# A helical minibinder against a Campylobacterales N-acetyltransferase

The target was an N-acetyltransferase from Campylobacterales, possibly a single domain of the full protein. Its binding site combined a helical face with neighbouring strands and a loop near the C-terminus. Nothing here was measured at the bench: the structures and the binding outcomes were all computed.

Target sequence: MIFYDPSIVLTSNHIWPIKAEIQNKYTLYNYIKDAKTYYPNFDIWYFTNVLPSLKDGTKKIITSCDDNNLRGLAILKYNEKKLCHLSVMPPYKNKGYGIKLFKQSFMELETEKPFLTVSEEKLVEFKRIFEYFRFELTDVIDGYYRKGKKEYFYNQI

Starting binder, 67 residues: MDFEDYTIEQLEYLLKLAQEQIKYYEEQVEKLKEMNSPVVEMIIEDLEKIKKAEKELKRVLKEKRAQ

Co-folded model of the target and the binder:
Amino acid sequence: MIFYDPSIVLTSNHIWPIKAEIQNKYTLYNYIKDAKTYYPNFDIWYFTNVLPSLKDGTKKIITSCDDNNLRGLAILKYNEKKLCHLSVMPPYKNKGYGIKLFKQSFMELETEKPFLTVSEEKLVEFKRIFEYFRFELTDVIDGYYRKGKKEYFYNQI
Amino acid sequence: MDFEDYTIEQLEYLLKLAQEQIKYYEEQVEKLKEMNSPVVEMIIEDLEKIKKAEKELKRVLKEKRAQ
């Protein structure tokens, strides 16, 4: 089953819709849906929490683009100053785009130490960046999202 | 939340997923309460949101099946 709007042309040679933050959110899902590998609740969270929160402004998706190619995106929650998701597409990894996207997130959330959690598998990818920004590890909880897997909490007050 | 724009198949998928996550989160709430962990409040908030979504999914699904 696929949660995207075929009118966004998600088949071959997808082209971002000209106008539509709403249309783009289905397209953006396809770039980040692999998150369900680490977060079993990802689909329910995205479609029942993130999308409605974009409409009422309690969450925001920020993007980094190279002409018509997505370089990365982040999902922000203003209430808790939480960085809910940040990913950089494989062709753009290790080129500084991740750090730029973090800095944009700091500006949007008005903090240099946003609250976030990260799975044990993805921590390997982000640990050096977290050290660079001097994020503070505040908790490690076994089984938070998945049985037998740790979730690492940073900057939790 | 515009579940009315979703197909019956999409709604059934989301409902099944919501019910599975509700069960898992209810178990984790019990575990984390025993630890007196402040993060339990975060899971409780998420659980309440998923339960609200489940209720809405059931309502819309019932309406669509009646059409």

The binder consisted of an N-terminal loop and two helices. In the starting model, Leu14 and Ala18 of its first helix met the target's helical face around Ile44. Further along, binder Tyr24 reached the target loop running from Gly143 to Lys147, while binder Leu32 and Val39 sat against target Ile141 and Tyr144. Each mutant was built on the best design so far, the current lead, and compared with it.

## The Ile44 and Phe115 patches

The binder carrying L14I/A18S/M42L was predicted to underperform the starting design, which remained the lead. In the first helix, Leu14 had spanned target Phe3, Ile44 and Phe47, whereas isoleucine reached only Ile44. Ser18 merely grazed that same Ile44, against which alanine had rested. In the second helix, Leu42 kept target Phe115 but gave up Phe153, and elsewhere binder Tyr13 lost its packing against target Asp43. Thinner hydrophobic coverage was a plausible cause, though no single mutation could be blamed.

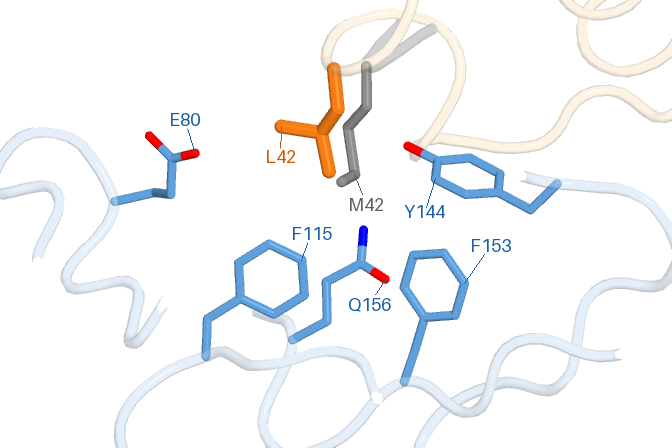
Close-up of M42L, with the old side chain in gray, the new one in orange, and target Glu80, Phe115, Tyr144, Phe153 and Gln156 in blue. Only one of the repeated predictions is pictured each time, with dashes for its possible hydrogen bonds; a bond that most other predictions lack is treated as absent in the text.

For M42V, binding was expected to be stronger than the current lead's, and the mutation was carried forward. Methionine had lain against target Phe115 and Phe153, while the shorter valine only brushed Tyr144 and Gln156. The gains came elsewhere: binder Tyr6 formed a hydrogen bond to the backbone of target Phe47, and binder Val39 met target Asp139. A compact side chain may have let the whole binder settle more favorably, since the local contacts alone did not explain the improvement.

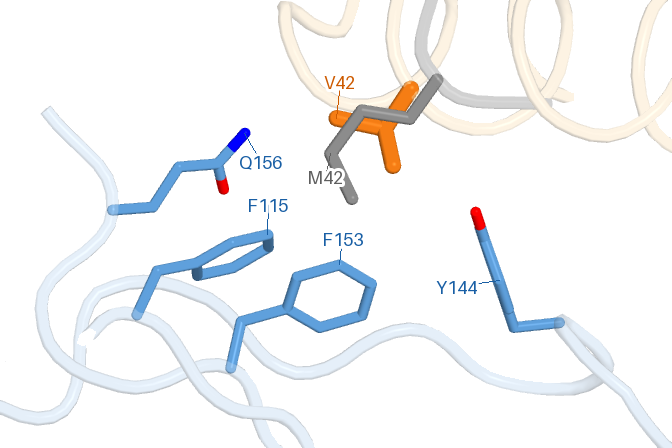
M42V beside target Phe115, Tyr144, Phe153 and Gln156.

Taken alone, A18T was predicted to bind far less tightly than the current lead, and it was dropped. Alanine had sat directly against target Ile44, and with threonine the binder could no longer be placed reliably. There were thus no new contacts to inspect, but a polar, beta-branched residue probably fitted poorly where the helix approached the target so closely. The earlier serine mutant was consistent with a preference for something small and nonpolar here.

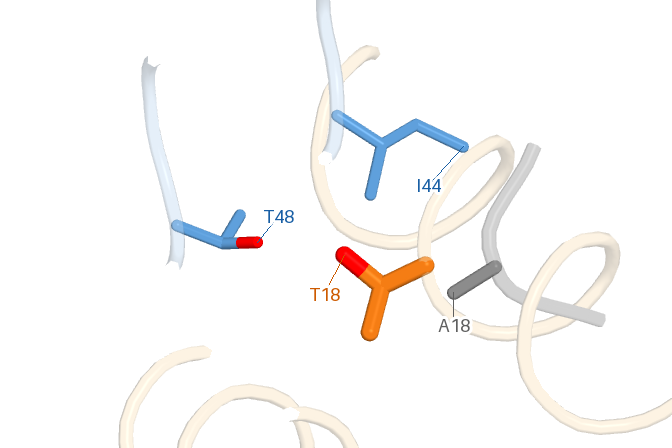
A18T with target Ile44 and Thr48.

## The Tyr145 loop and the edge of the helical face

Modelled in complex with the target, Y24L/V42M/L57I appeared to be a much weaker binder and was not kept. Binder Tyr24 had hydrogen-bonded to the backbone of target Gly143 and Lys147 while lying against Tyr145 and Arg146. Leucine, lacking both ring and hydroxyl, made only glancing contact with target Asn41 and Tyr145. In the second helix, the restored Met42 met target Glu80 and Phe115, and Ile57 lost leucine's hold on target Thr48.

The binder also shifted, gaining hydrogen bonds through its Gln21 and Gln28 but losing the one from its Tyr6. Undoing M42V probably contributed, although the three effects could not be separated.

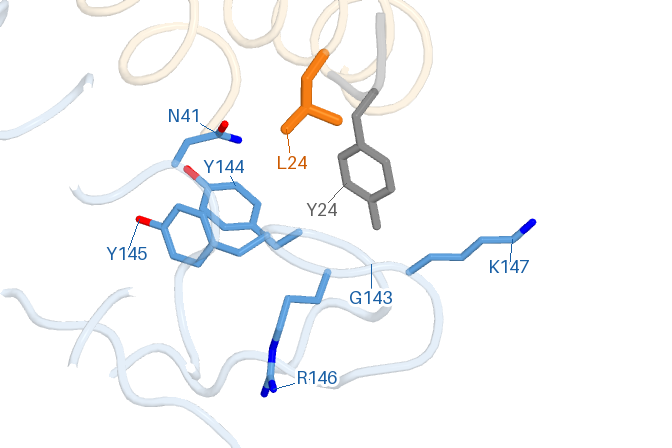
Y24L with target Asn41 and the loop from Gly143 to Lys147.

The Q10E/Y25V mutant outperformed the current lead in predicted binding and replaced it. Early in the first helix, Gln10 had had no stable partner, whereas glutamate formed a salt bridge with target Lys25 and a hydrogen bond to target Tyr26. Binder Tyr6 also settled against that lysine. At binder position 25, valine gave up tyrosine's hydrogen bond to target Asn41 and its contact with Tyr145, and made no lasting contact of its own. A carboxylate placed beside a positive charge and a hydrogen-bond donor was the likelier source of the gain, but neither mutation was tested alone.

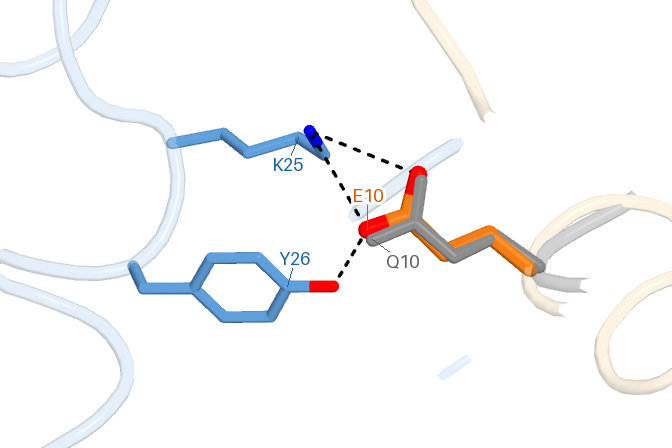
Q10E with target Lys25 and Tyr26.

For F3D, binding was expected to be far weaker than the current lead's, so phenylalanine stayed. In the binder's N-terminal loop, its ring had rested on target Thr48, and the aspartate mutant gave no trustworthy binding arrangement. One reasonable inference was that a charge, which is costly to strip of water, suited this spot poorly.

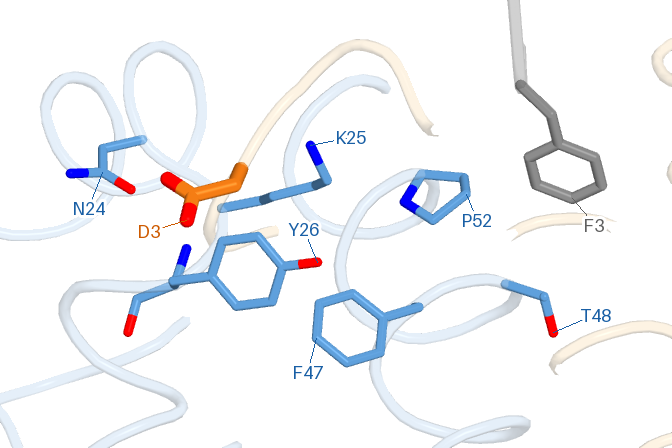
F3D laid onto the earlier design's pose, near target Lys25, Tyr26, Phe47, Thr48 and Pro52.

## The target's strands and C-terminus

Taken together, M1S/P38K/K49D was predicted to bind more tightly than the current lead, and all three mutations were kept. Met1 had only skimmed target Thr48, and serine found no regular partner. Near the start of the second helix, Pro38 had been at the edge of contact with target Asp139, whereas Lys38 made a backbone hydrogen bond to target Gln156 and lay along Ile157.

K49D removed a positive charge from beside target Lys77. The aspartate itself only grazed target Asn49, but binder Glu45 now formed a salt bridge with Lys77. Binder Asp2 and Val42 also gained contact with target Pro52 and Phe115, respectively. Relief of repulsion and replacement of proline, which cannot donate a backbone hydrogen bond, were both credible explanations.

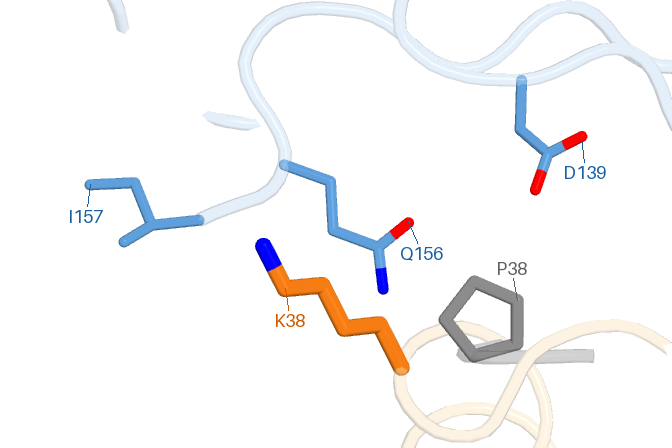
P38K with target Asp139, Gln156 and Ile157.

In the modelled complex, K38A seemed no different as a binder, and the lead kept its lysine. Alanine lost the hydrogen bond to target Gln156 and the contact with Ile157, retaining only a light touch on Gln156. This suggested that the preceding gain had not depended on the lysine side chain.

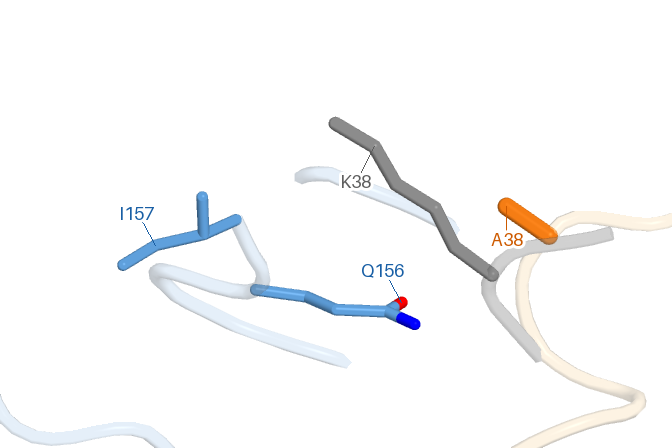
K38A with target Gln156 and Ile157.

The binder carrying V39I roughly matched the current lead in predicted binding and was not adopted. From the second helix, isoleucine covered the same target residues as valine: Asp139, Ile141, Tyr144 and Phe153. Nearby, binder Lys38 lost its hydrogen bond and binder Val42 came away from target Phe115. The patch apparently accommodated the extra carbon without rewarding it.

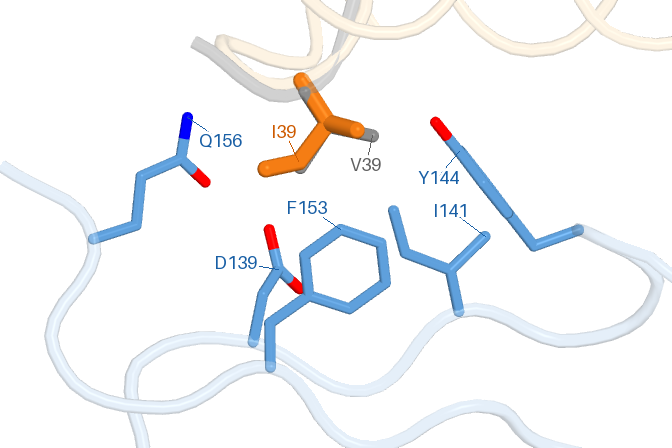
V39I among target Asp139, Ile141, Tyr144, Phe153 and Gln156.

## The target surface from Pro40 to Thr48

For L14M/Q21Y/Y24Q, binding was expected to be far weaker, and the lead was unchanged. All three mutations lay in the first helix. Leu14 had fitted against target Ile44 and Phe47, which methionine touched only loosely. Tyr21 kept glutamine's contact with target Asn41 but exchanged Pro40 for Ile44, and Gln24 left the target's Tyr145 loop to hydrogen-bond with Asn41.

Binder Tyr6 also lost its hold on target Phe47, and binder Glu10 lost its salt bridge. New contacts from binder Gln28, Met35 and Lys38 apparently did not compensate. The damage was spread too widely to assign to one mutation.

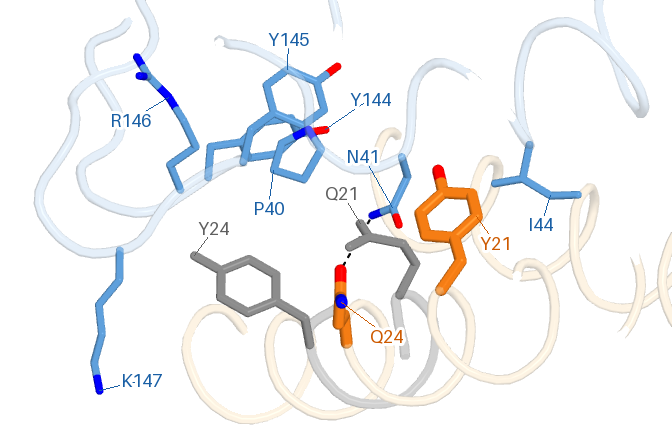
Y24Q and Q21Y with target Pro40, Asn41, Ile44 and Tyr144 through Lys147.

Taken as a pair, F3T/Q21L was predicted to bind about as tightly as the current lead and was not carried forward. Threonine kept only a trace of phenylalanine's contact with target Thr48, while leucine sat against target Pro40 and Asn41 as glutamine had. Binder Asp2 gained contact with target Lys55, and binder Ile43 made a backbone hydrogen bond to target Tyr144. The ring at position 3 therefore seemed dispensable, at least in this pairing, which pointed to aspartate itself as the trouble in F3D.

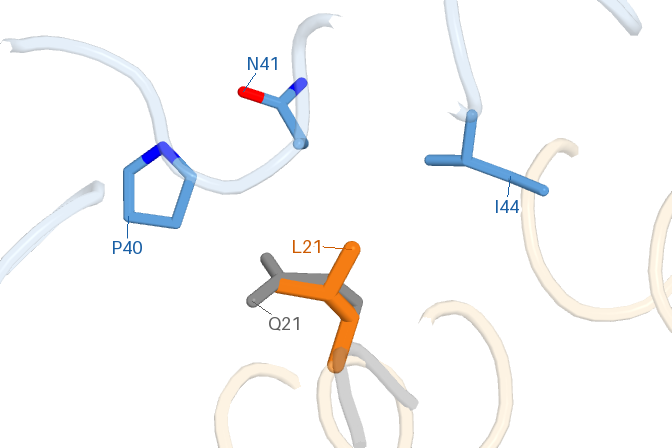
Q21L with target Pro40, Asn41 and Ile44.

Modelled on the target, L57V seemed to bind much as the current lead did, and leucine stayed. The shorter side chain, late in the second helix, scarcely reached target Thr48, and binder Val39 lost contact with target Tyr144. Leucine's reach to Thr48 probably contributed little.

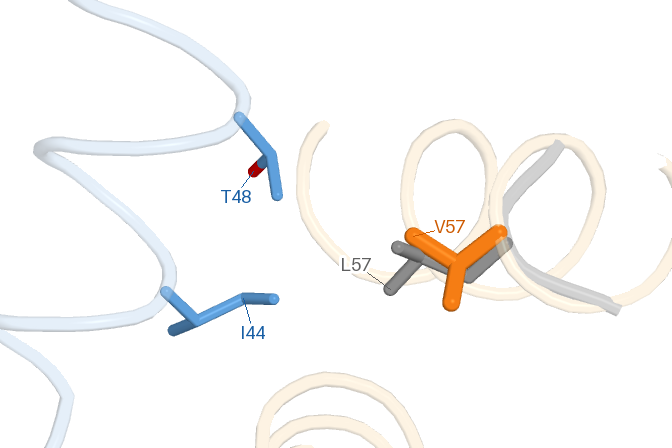
L57V with target Ile44 and Thr48.

The binder carrying Q21E came out level with the current lead in predicted binding and was not retained. Glutamate stayed against target Asn41 but let go of Pro40. It formed no salt bridge, which may explain why an added acid brought no benefit at this point on the helix.

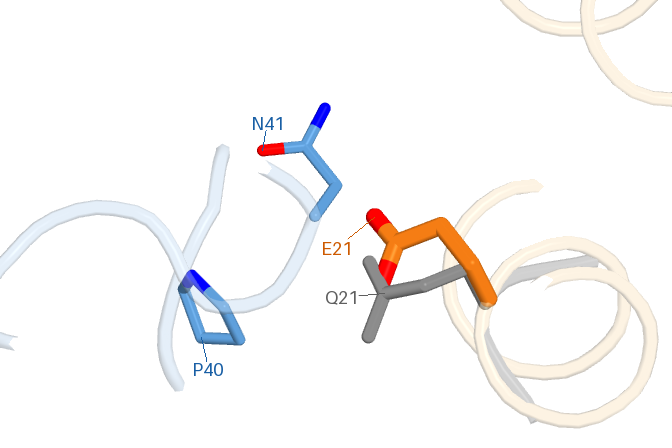
Q21E with target Pro40 and Asn41.

For Q21R/N36L, binding was expected to fall far below the current lead's, and the mutant was set aside. Gln21 had rested on target Pro40 and Asn41, and Asn36, in the loop between the binder's helices, had hydrogen-bonded to target Asp139. The mutant could not be positioned with any certainty. Arginine's bulk or charge might have been responsible, as might a leucine unable to hydrogen-bond with the aspartate, but no contacts were available to decide.

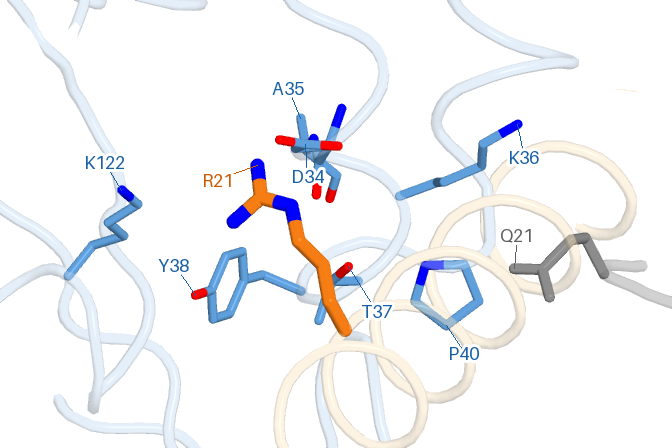
Q21R laid onto the earlier design's pose, with target Asp34 through Tyr38, Pro40 and Lys122.

## The Tyr145 loop and its neighbouring strands

As a set, L17G/Y24K/V39A was predicted to bind about as tightly as the current lead, which stayed in place. Leu17 had covered target Asp43 and Ile44 from the first helix, whereas glycine only skirted Asn41 and Ile44. Lys24 kept none of tyrosine's loop contacts, and Ala39 retained only target Phe153. Binder Ala18 and Gln21 also lost packing, and binder Asp46 lost its hydrogen bond to target Tyr144.

In return, binder Phe3, Tyr13 and Leu14 gained contact with target Pro52, Ile44 and Thr48, respectively. These gains did not readily explain why so many losses were tolerated. The result did caution against blaming the earlier large drops on the loss of Tyr24 alone.

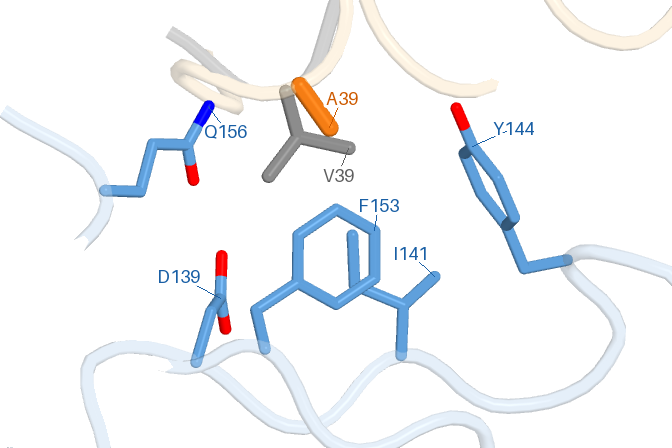
V39A among target Asp139, Ile141, Tyr144, Phe153 and Gln156.

In its modelled complex, K38I appeared to bind no differently from the current lead and was not adopted. Like alanine, isoleucine lost the contact with target Ile157 and the hydrogen bond to Gln156, which it only brushed. Position 38 seemed largely indifferent to whether it held lysine, alanine or isoleucine.

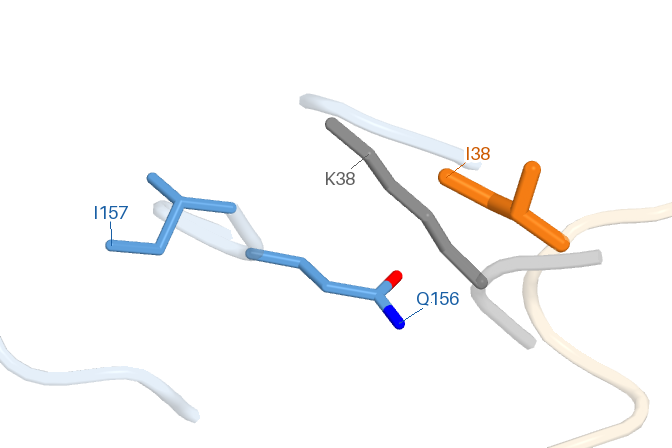
K38I with target Gln156 and Ile157.

## The interface as a whole

The best design carried M1S/Q10E/Y25V/P38K/M42V/K49D. It was predicted to bind far better than the starting binder, and its interface was modelled with confidence.

Final sequence: SDFEDYTIEELEYLLKLAQEQIKYVEEQVEKLKEMNSKVVEVIIEDLEDIKKAEKELKRVLKEKRAQ

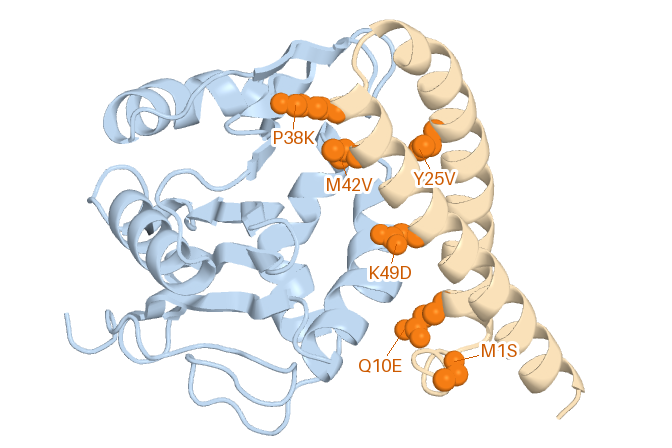
The whole final complex, with the target in pale blue, the binder in pale orange, and side chains that differ from the start as orange spheres.

The predictions favored a binder whose first helix lay close against target Ile44 and Phe47, with a small, nonpolar alanine at position 18. Leucine was the safest choice at 14, although its replacements came only in combinations. Binder Tyr6 and Tyr13 added hydrogen bonds around this patch, and an acid at 10 paired with target Lys25 and Tyr26. On the second helix, valine was favored over methionine at 42, the only gain traced to a single mutation. Replacing Pro38 and removing the positive charge at 49, near target Lys77, belonged to another favorable combination.

Binder Leu32, Val39 and Ile43 provided hydrophobic cover around target Ile141 and Tyr144, with some freedom of size at 39. Binder Tyr24 and Asn36 supplied hydrogen bonds that seemed worth keeping, though neither was shown to be essential. Position 21 accepted glutamine, leucine or glutamate, and positions 38 and 57 tolerated the single replacements tried. The predictions argued most clearly against threonine at 18 and aspartate at 3 and, less directly, against serine at 18 and a bulky tyrosine or arginine at 21.